# Design review: a minibinder for a Thalassavirus DNA-binding domain protein

The target was a Thalassavirus protein containing a bacteriophage T5 Orf172 DNA-binding domain. The sequence used may represent just one domain of it.

Target sequence: MPKLVTNNRKQNLEKIEELFLERLKSEGITEALMGKMVKTFYGTAPWYSARSRKAQKSRRQMFYYMGHSLLLLCKKHSIPTKAGFVYAVTNKTFPNCVKLGHTKDCEDRLMQYQTHSPLKDYEMTWQQFTLDSYAAEQKLLSLFERIRPNGEWVSLQTEDTLKLKQLLNKSFKSLSY

The site was a largely helical surface, with aromatic and aliphatic side chains interspersed with charged ones. The starting binder had 63 residues in two helices.

Starting sequence: MSEEIRRDLAEARAEVDPLRRRLDDGAGDDPDEADAIGRQIVKILLANPTALAAMLFELEARQ

In silico complex, binder last:
């Protein structure tokens, strides 16, 4: 029975994965799916419902990496999605300037920036998973003064640049997400 | 949810829990450590088709 059970289990798991991928195709990455994944892995953990800043940070990081897993799965199976990352890129050579953008893969996008820099001095200083990364980018851009019309570089005051992550976290929380 | 799937979820939790605890213990304040831990969690989830199936089974449980 172990060999037959192992073979049948393998076939059952492959069928279940196919059904899951069809659900991703038809419904996409949704807040409900994200919440289910987090609850499934952490719903009984003591920190899951705790109110401390550390517990809240851990929950946000788990939510981020669950979303990242679904993005990679969508990429692997060529499933289109609006989900992705909104990010901020900085360079010490251009202080008080931030480029806001969106991508499915922050690491790949940062390497694209570094291709044009012999010192590899671009930095992705902030990134957030979101269910519609283009919409999130556009909403964030609307909150800041652009250096050029229709550009994606924004100008910040020095005080805001010194607390860039805090500024962007507050701005992102103010969006409908 | 079948017993096979519950066991596989428990195994995935057992792999993820030490990584989560490192994030809670201060590794989450170091961007390089947080990124490395996050990548490990992603690998566990993608290598575990039972995590994918558990989401589907809970979505179908309302039938």
């Amino acid at each position: 029975m172990p060999k037959l059970v192992t073979n049948n289990r393998k076939q059952n798991l492959e069928k279940i994965e196919e059904l899951f991928l069809e659900r991703l195709k038809s419904e996409g990455i949704t807040e409900a799916l994200m919440g289910k994944m987090v609850k499934t892995f952490y719903g009984t953990a003591p920190w899951y419902s705790a109110r401390s800043r550390k517990a809240q940070k851990s929950r946000r990081q788990m939510f981020y990496y669950m979303g990242h897993s679904l993005l990679l799965l969508c990429k692997k199976h060529s499933i289109p999605t609006k989900a992705g990352f909104v990010y901020a890129v900085t360079n010490k050579t251009f202080p008080n300037c931030v480029k806001l953008g969106h991508t499915k893969d922050c690491e790949d996008r940062l390497m694209q920036y570094q291709t044009h820099s012999p010192l590899k001095d671009y930095e992705m200083t902030w990134q957030q998973f979101t269910l519609d990364s283009y919409a999130a980018e556009q909403k964030l851009l609307s909150l800041f003064e652009r250096i050029r019309p229709n550009g994606e570089w924004v100008s910040l005051q020095t005080e805001d640049t010194l607390k860039l992550k805090q500024l962007l976290n507050k701005s992102f929380k103010s969006l409908s997400y | 949810m079948s017993e096979e799937i519950r066991r596989d979820l428990a195994e995935a939790r057992a792999e993820v829990d030490p990584l989560r605890r490192r994030l809670d213990d201060g590794a989450g304040d170091d961007p390089d450590e947080a990124d490395a831990i996050g990548r490990q969690i992603v690998k566990i989830l993608l290598a575990n088709p039972t995590a994918l199936a558990a989401m589907l089974f809970e979505l179908e449980a309302r039938q």

Its first helix lay against target F41, Y42 and W47, while its second covered target I16, F20, M37 and several residues from M62 to L72. Salt bridges reached target R9, R23, K57 and E107.

All structures and binding outcomes here came from computation, not experiment. Each variant was made from, and compared with, the best design so far, called the incumbent.

## 1. L45→M, L52→I, E58→L

This variant was predicted to bind the target less tightly than the incumbent, so the starting design stayed. Binder L45 had nestled against target F41, M66 and S69, while binder L52 and E58 only grazed target F20 and T40, respectively. The variant could not be placed reliably. A more flexible methionine may have fitted position 45 poorly, but that edit was not isolated.

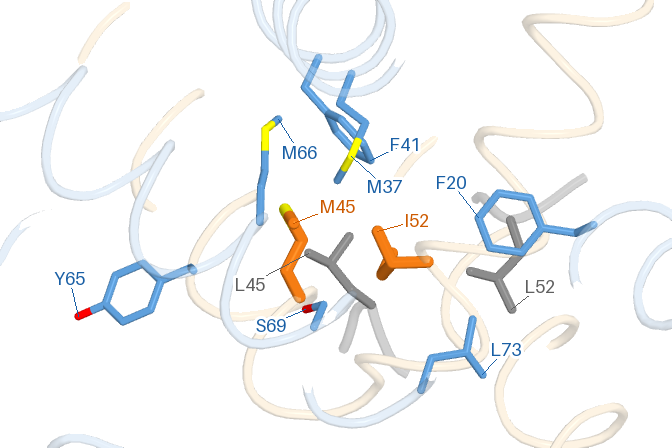
L45→M and L52→I are shown near target F20, M37, F41 and M66, with old side chains gray, new ones orange and target residues blue. In every panel, a dashed line is a polar contact in that particular model; the text goes by what most predictions agree on, which may be fewer bonds.

## 2. R7→F, A34→L, E60→K

With these edits, the binder's predicted affinity fell, and none was kept. Binder R7 had sat near the like-charged target R9, the backbone of binder A34 had hydrogen-bonded to target Y65, and binder E60 had paired with target R23. No dependable pose emerged. Lysine at 60 plausibly turned attraction into repulsion, and leucine at 34 may have been too bulky.

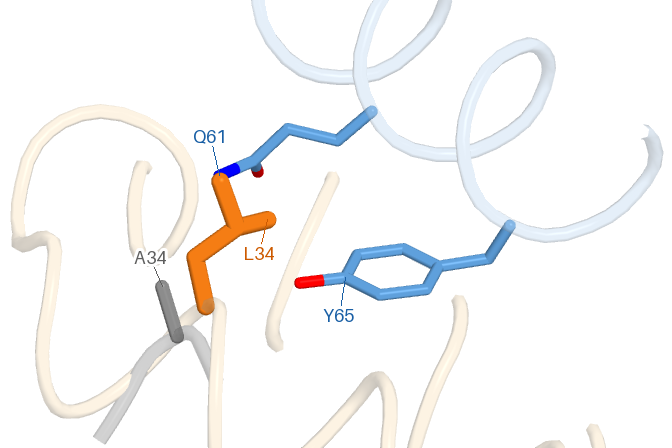
A34→L is shown beside target Q61 and Y65, with the variant laid onto the earlier pose.

## 3. P31→E, V42→I

Modelled binding went up sharply with this pair, and the variant became the incumbent. Binder P31 had hardly reached target K165, whereas the negatively charged E31 formed a salt bridge with it. Binder I42 kept valine's contact with target H68 but not with Y65. Elsewhere, binder R20 gained a hydrogen bond to the backbone of target F41. The new charge pair was an appealing explanation, although the larger isoleucine could also have contributed.

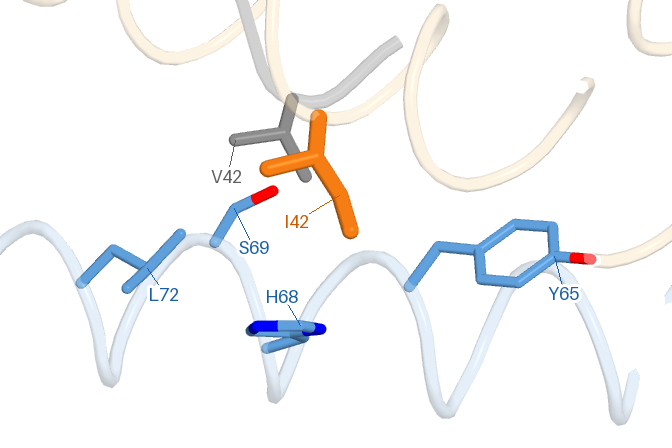
V42→I is shown with target Y65, H68, S69 and L72.

## 4. E4→D, L59→Y, Q63→Y

The computed interaction between the target and this variant suffered badly, and the incumbent stood. Binder D4 added a salt bridge to the existing contact with target R9, and binder Y59 reached target T40 as well as K36. Binder Y63 found no lasting partner, where glutamine had brushed target K36. The local changes did not explain so large a drop, though binder R20 and D24 lost hydrogen bonds to target F41 and Y42, respectively.

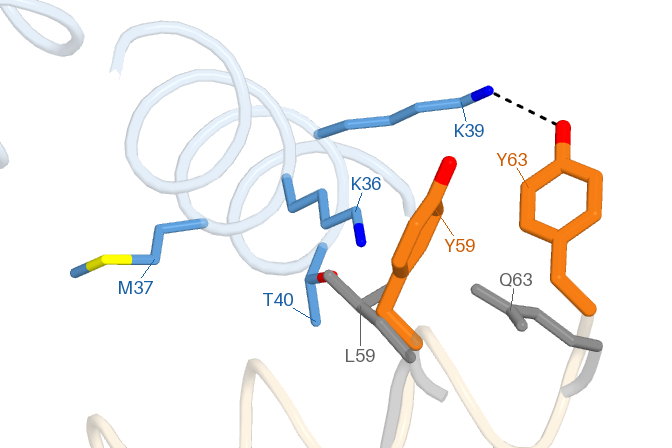
L59→Y and Q63→Y are shown with target K36, M37, K39 and T40.

## 5. D24→S, L45→H, T50→D

These edits weakened the predicted interaction and were dropped. Binder S24 rested against target K54, giving up aspartate's hydrogen bonds to target Y42 and S58. Binder D50 exchanged contact with target L13 for a salt bridge to R9. Binder H45 stayed against target F41 and M66 and hydrogen-bonded to Y42 and S69. Those bonds may not have repaid the cost of moving a polar ring from water into greasy surroundings.

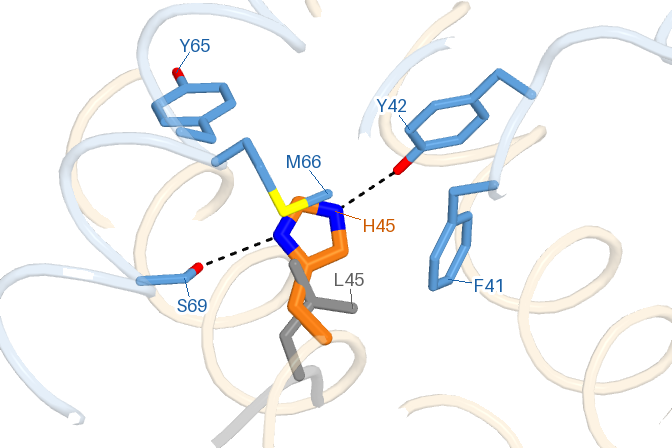
L45→H is shown among target F41, Y42, Y65, M66 and S69.

## 6. L56→V, F57→L

This variant was expected to bind about as well as the incumbent, which was retained. Binder V56 touched target F20 and L33 just as leucine had, and binder L57 kept target I16 while losing L19. This patch apparently tolerated somewhat smaller hydrophobic side chains.

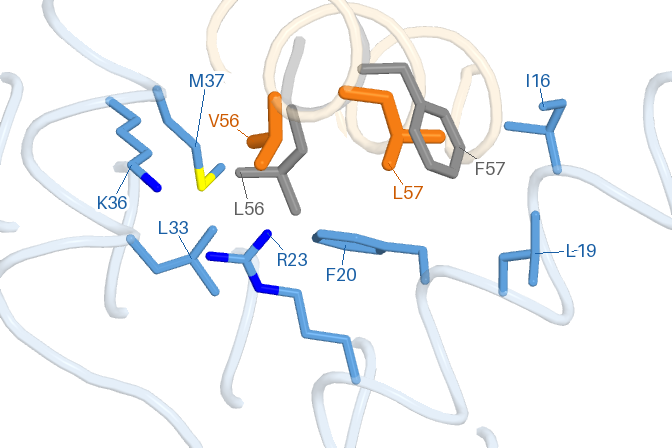
L56→V and F57→L are shown with target I16, L19, F20 and L33.

## 7. D24→E, L52→I, L59→Q

With these edits, predicted affinity rose, and all three were carried forward. Binder E24 leaned on target S58 in place of aspartate's hydrogen bonds to Y42 and S58. Binder I52 kept target F20 and added M37, while binder Q59 preserved leucine's contact with target K36. Isoleucine's different branching may have suited the hydrophobic patch. The same edit had appeared in the unsuccessful variant 1, so any benefit depended on its companions or was outweighed by them there.

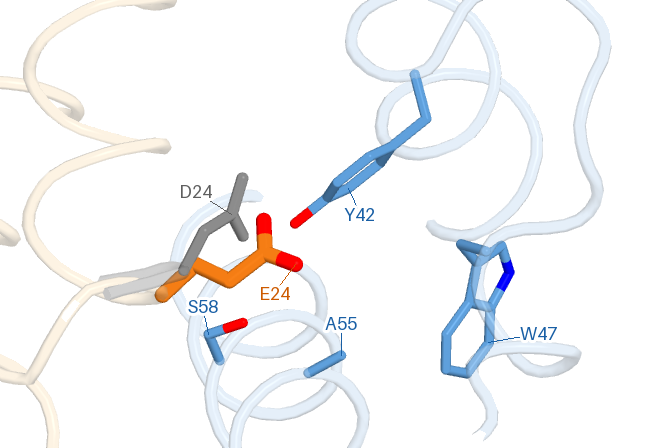
D24→E is shown with target Y42, W47, A55 and S58.

## 8. E33→L, T50→V, A51→K

Computed binding went down steeply with this set, which was discarded. Binder E33 and A51 had made no persistent contact, and binder T50 had lain against target L13. The variant's placement was too uncertain for contacts to explain the result. In general, residues outside an interface can still matter through helix stability and overall charge.

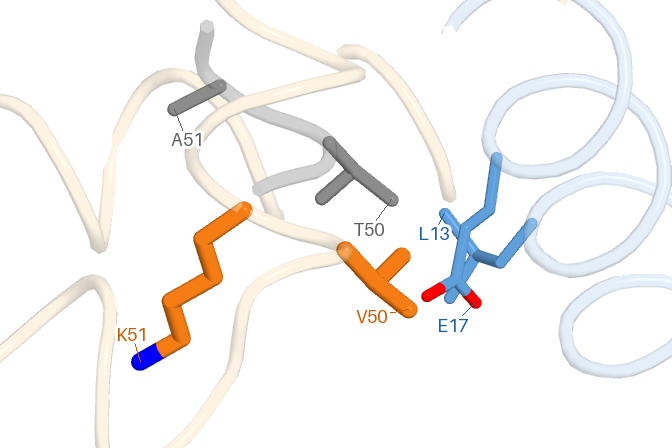
T50→V and A51→K are shown with target L13 and E17.

## 9. I5→K, L46→V, A53→V

The modelled interaction with this variant suffered greatly, leaving the incumbent in place. All three binder positions had made hydrophobic contacts: I5 with target I16, L46 with target L72 and L73, and A53 with target I16 and F20. No trustworthy pose was found. Possible causes included a charge against a nonpolar surface, shorter reach at 46, crowding at 53 and valine's modest helix propensity.

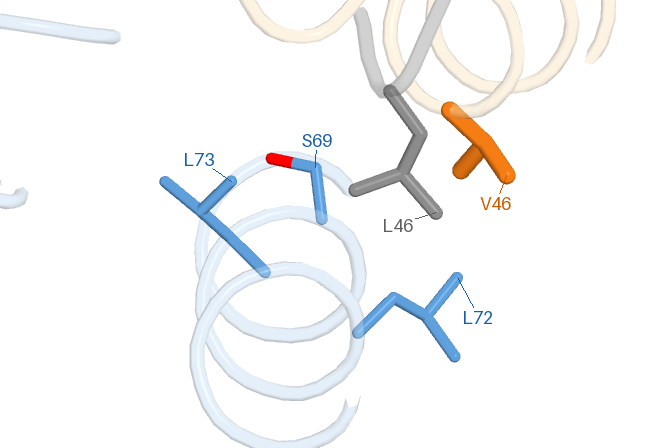
L46→V is shown with target S69, L72 and L73.

## 10. L23→F, R39→A

This pair greatly weakened the predicted interaction and was not kept. Binder L23 had contacted target M62 and Y65; phenylalanine left Y65 and spread across target K57, S58, Q61 and M62. Alanine at binder 39 erased the salt bridge to target E107. The lost bridge, or a large ring among mostly polar neighbours, could have been responsible.

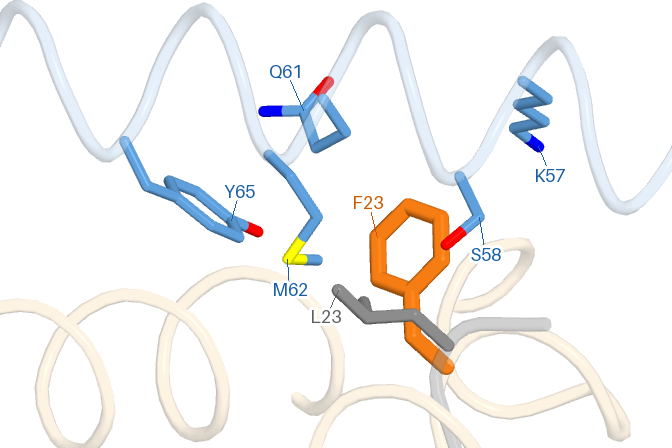
L23→F is shown with target K57, S58, Q61, M62 and Y65.

## 11. E24→D, E31→P, I42→V

This variant, which restored three starting residues, was predicted to bind far less tightly than the incumbent and was rejected. Binder D24 hydrogen-bonded to target W47 instead of resting on S58. Binder P31 touched target K57, with the bridge to K165 gone, and binder V42 met target Y65 instead of H68. The result supported the value of the edits from variant 3, although the change at 24 confounded the comparison.

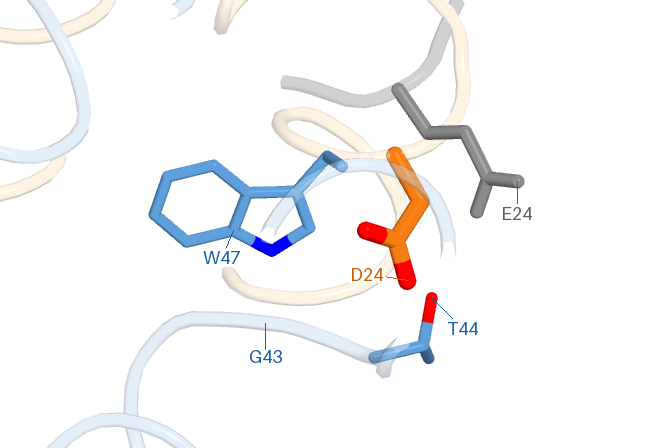
E24→D is shown with target G43, T44 and W47, with the old binder laid onto the new pose.

## 12. L9→F, R13→K

With these edits, computed affinity fell, and the incumbent remained. Binder F9 settled onto target T40 and F41, where leucine had only skimmed T40. Binder K13 kept target F41 but lost arginine's packing and backbone hydrogen bond at target T40. Lysine may have been a poor substitute for arginine's broad, hydrogen-bonding guanidinium group, though the added ring could also have been costly.

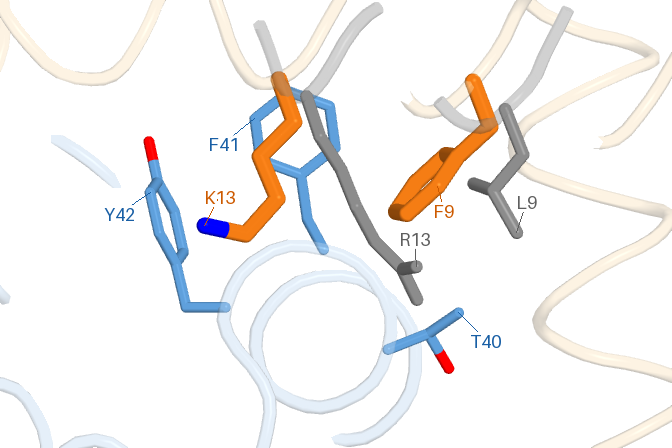
R13→K and L9→F are shown with target T40, F41 and Y42.

## 13. D8→E, V16→L, G28→D

Predicted binding went down markedly with these edits, and none was adopted. Binder E8 retained the bridge to target R9 and added contact with L13, while binder L16 stayed on target F41. Binder D28 traded glycine's backbone hydrogen bond to target Q61 for a bridge to K57. These contacts alone did not explain the decline. The larger side chains may have disturbed the fit, since binder R20 lost its bond to the target F41 backbone and binder L23 left target M62.

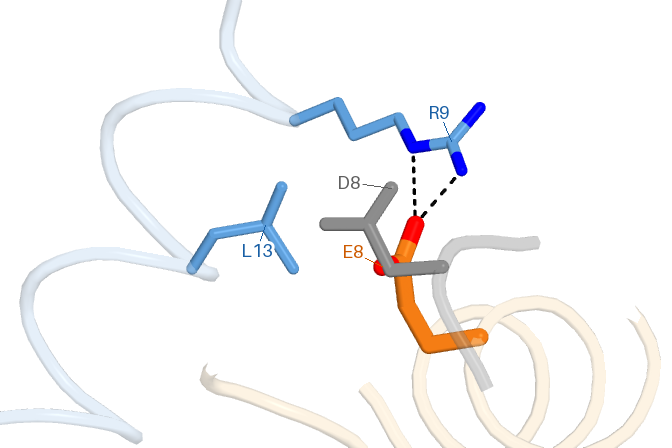
D8→E is shown with target R9 and L13.

## 14. E24→N, A34→V

The predicted interaction with this variant suffered severely, and the incumbent held. Binder N24 left target S58 to hydrogen-bond with the backbone of F41. Binder V34 touched target Q61, losing alanine's backbone bond to target Y65. The whole binder shifted, separating its I5 from target I16 and breaking its R13 bond to target T40. Together with variant 2, this hinted that position 34 had little room to spare.

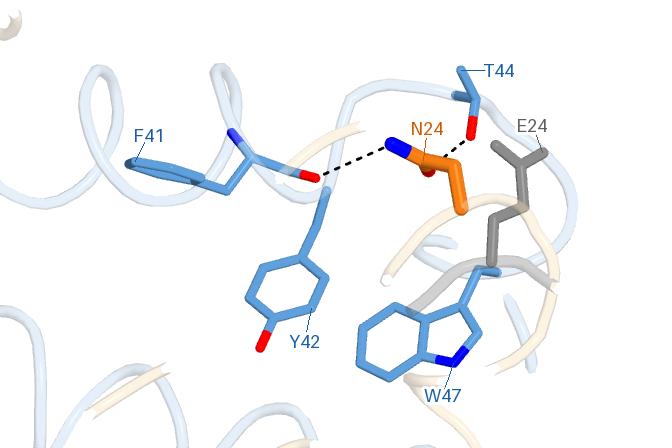
E24→N is shown with target F41, Y42, T44 and W47, with the old binder laid onto the new pose.

## 15. R20→M, I41→V

These edits weakened the modelled interaction by a wide margin and were set aside. Binder M20 kept target Y42 and M62 and added W47, but its side chain could not donate arginine's hydrogen bond to the target F41 backbone. The shorter binder V41 held target Y65 but lost M62, as did binder L23. Both the missing bond and the thinner packing around target M62 were plausible causes.

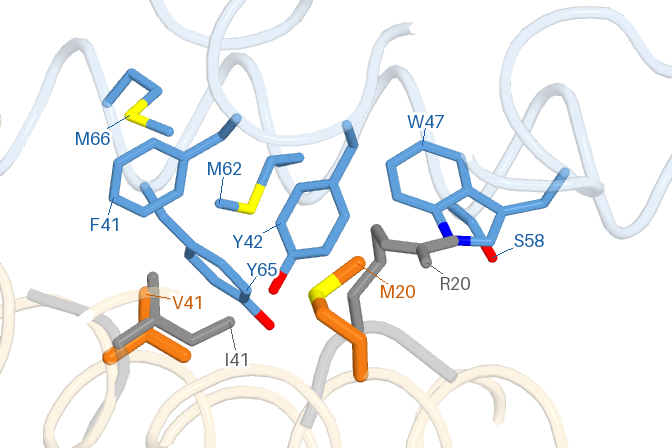
R20→M and I41→V are shown with target F41, Y42, W47, M62 and Y65.

## 16. E24→L, R39→K, P49→I

This variant was expected to bind more tightly than the incumbent and replaced it. Binder L24 moved from target S58 to K54 and K57, whose long hydrocarbon stems can accommodate leucine. Binder K39 preserved the bridge to target E107. Binder P49 had touched target E17, whereas I49 lay against target S69, L70 and L73. Elsewhere, binder L9 and A12 gained target F41, and binder R13 switched its hydrogen bond from the backbone of target T40 to that of F41. Better hydrophobic packing was a likely reason, though no single edit could be credited.

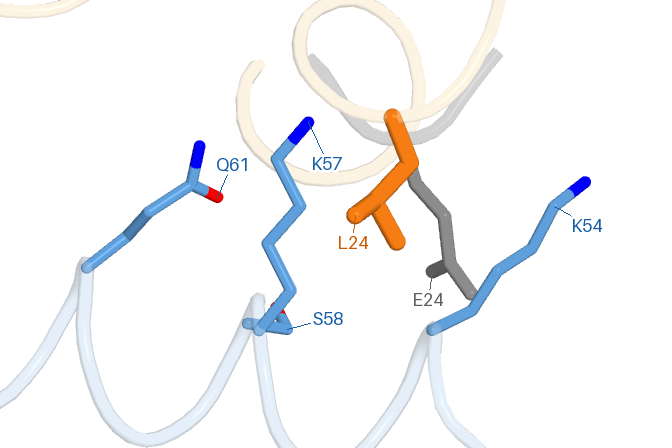
E24→L is shown with target K54, K57, S58 and Q61, with the old binder laid onto the new pose.

## The best design and what the target favored

Variant 16 was the best overall and was predicted to bind far better than the start, with a confidently modelled interface. It carried D24→L, P31→E, R39→K, V42→I, P49→I, L52→I and L59→Q.

Final sequence: MSEEIRRDLAEARAEVDPLRRRLLDGAGDDEDEADAIGKQIIKILLANITAIAAMLFEQEARQ

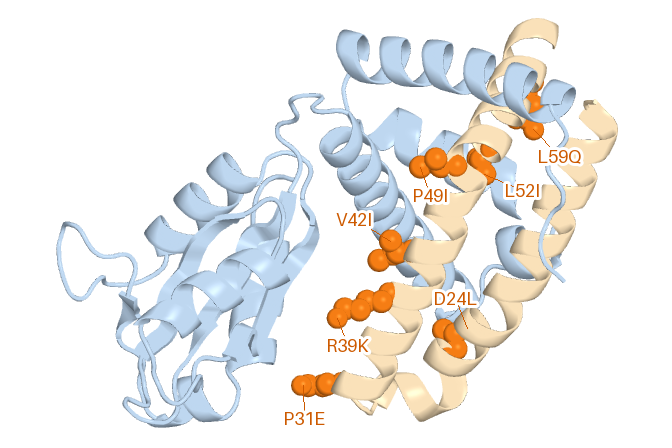
The whole final complex is shown with the target pale blue, the binder pale orange and side chains that differ from the start as orange spheres.

Because edits always came in groups, preferences at individual positions remained inferences. The predictions favored a broad hydrophobic face. Binder L9, A12, V16, L45 and I52 gathered around target F41, while binder L23, I41, I42, L46 and I49 followed the target helix from Q61 to L73. Binder A53 and F57 covered target F20, and smaller hydrophobic residues were tolerated at binder 56 and 57. At binder 24, glutamate and then leucine accompanied gains.

Around that face, the predictions favored arginines at binder 13 and 20, which could both pack and donate hydrogen bonds. They also favored complementary charges: acids at binder 8, 31 and 60 facing target R9, K165 and R23, and a base at binder 39 facing target E107.

The predictions went against variants that removed or reversed those charges, put polar side chains at binder 5 or 45, enlarged binder 23 or 34, or shortened binder 41 or 46. An added salt bridge or aromatic contact was no assurance of tighter predicted binding, particularly when existing contacts around target T40, F41 and M62 were lost.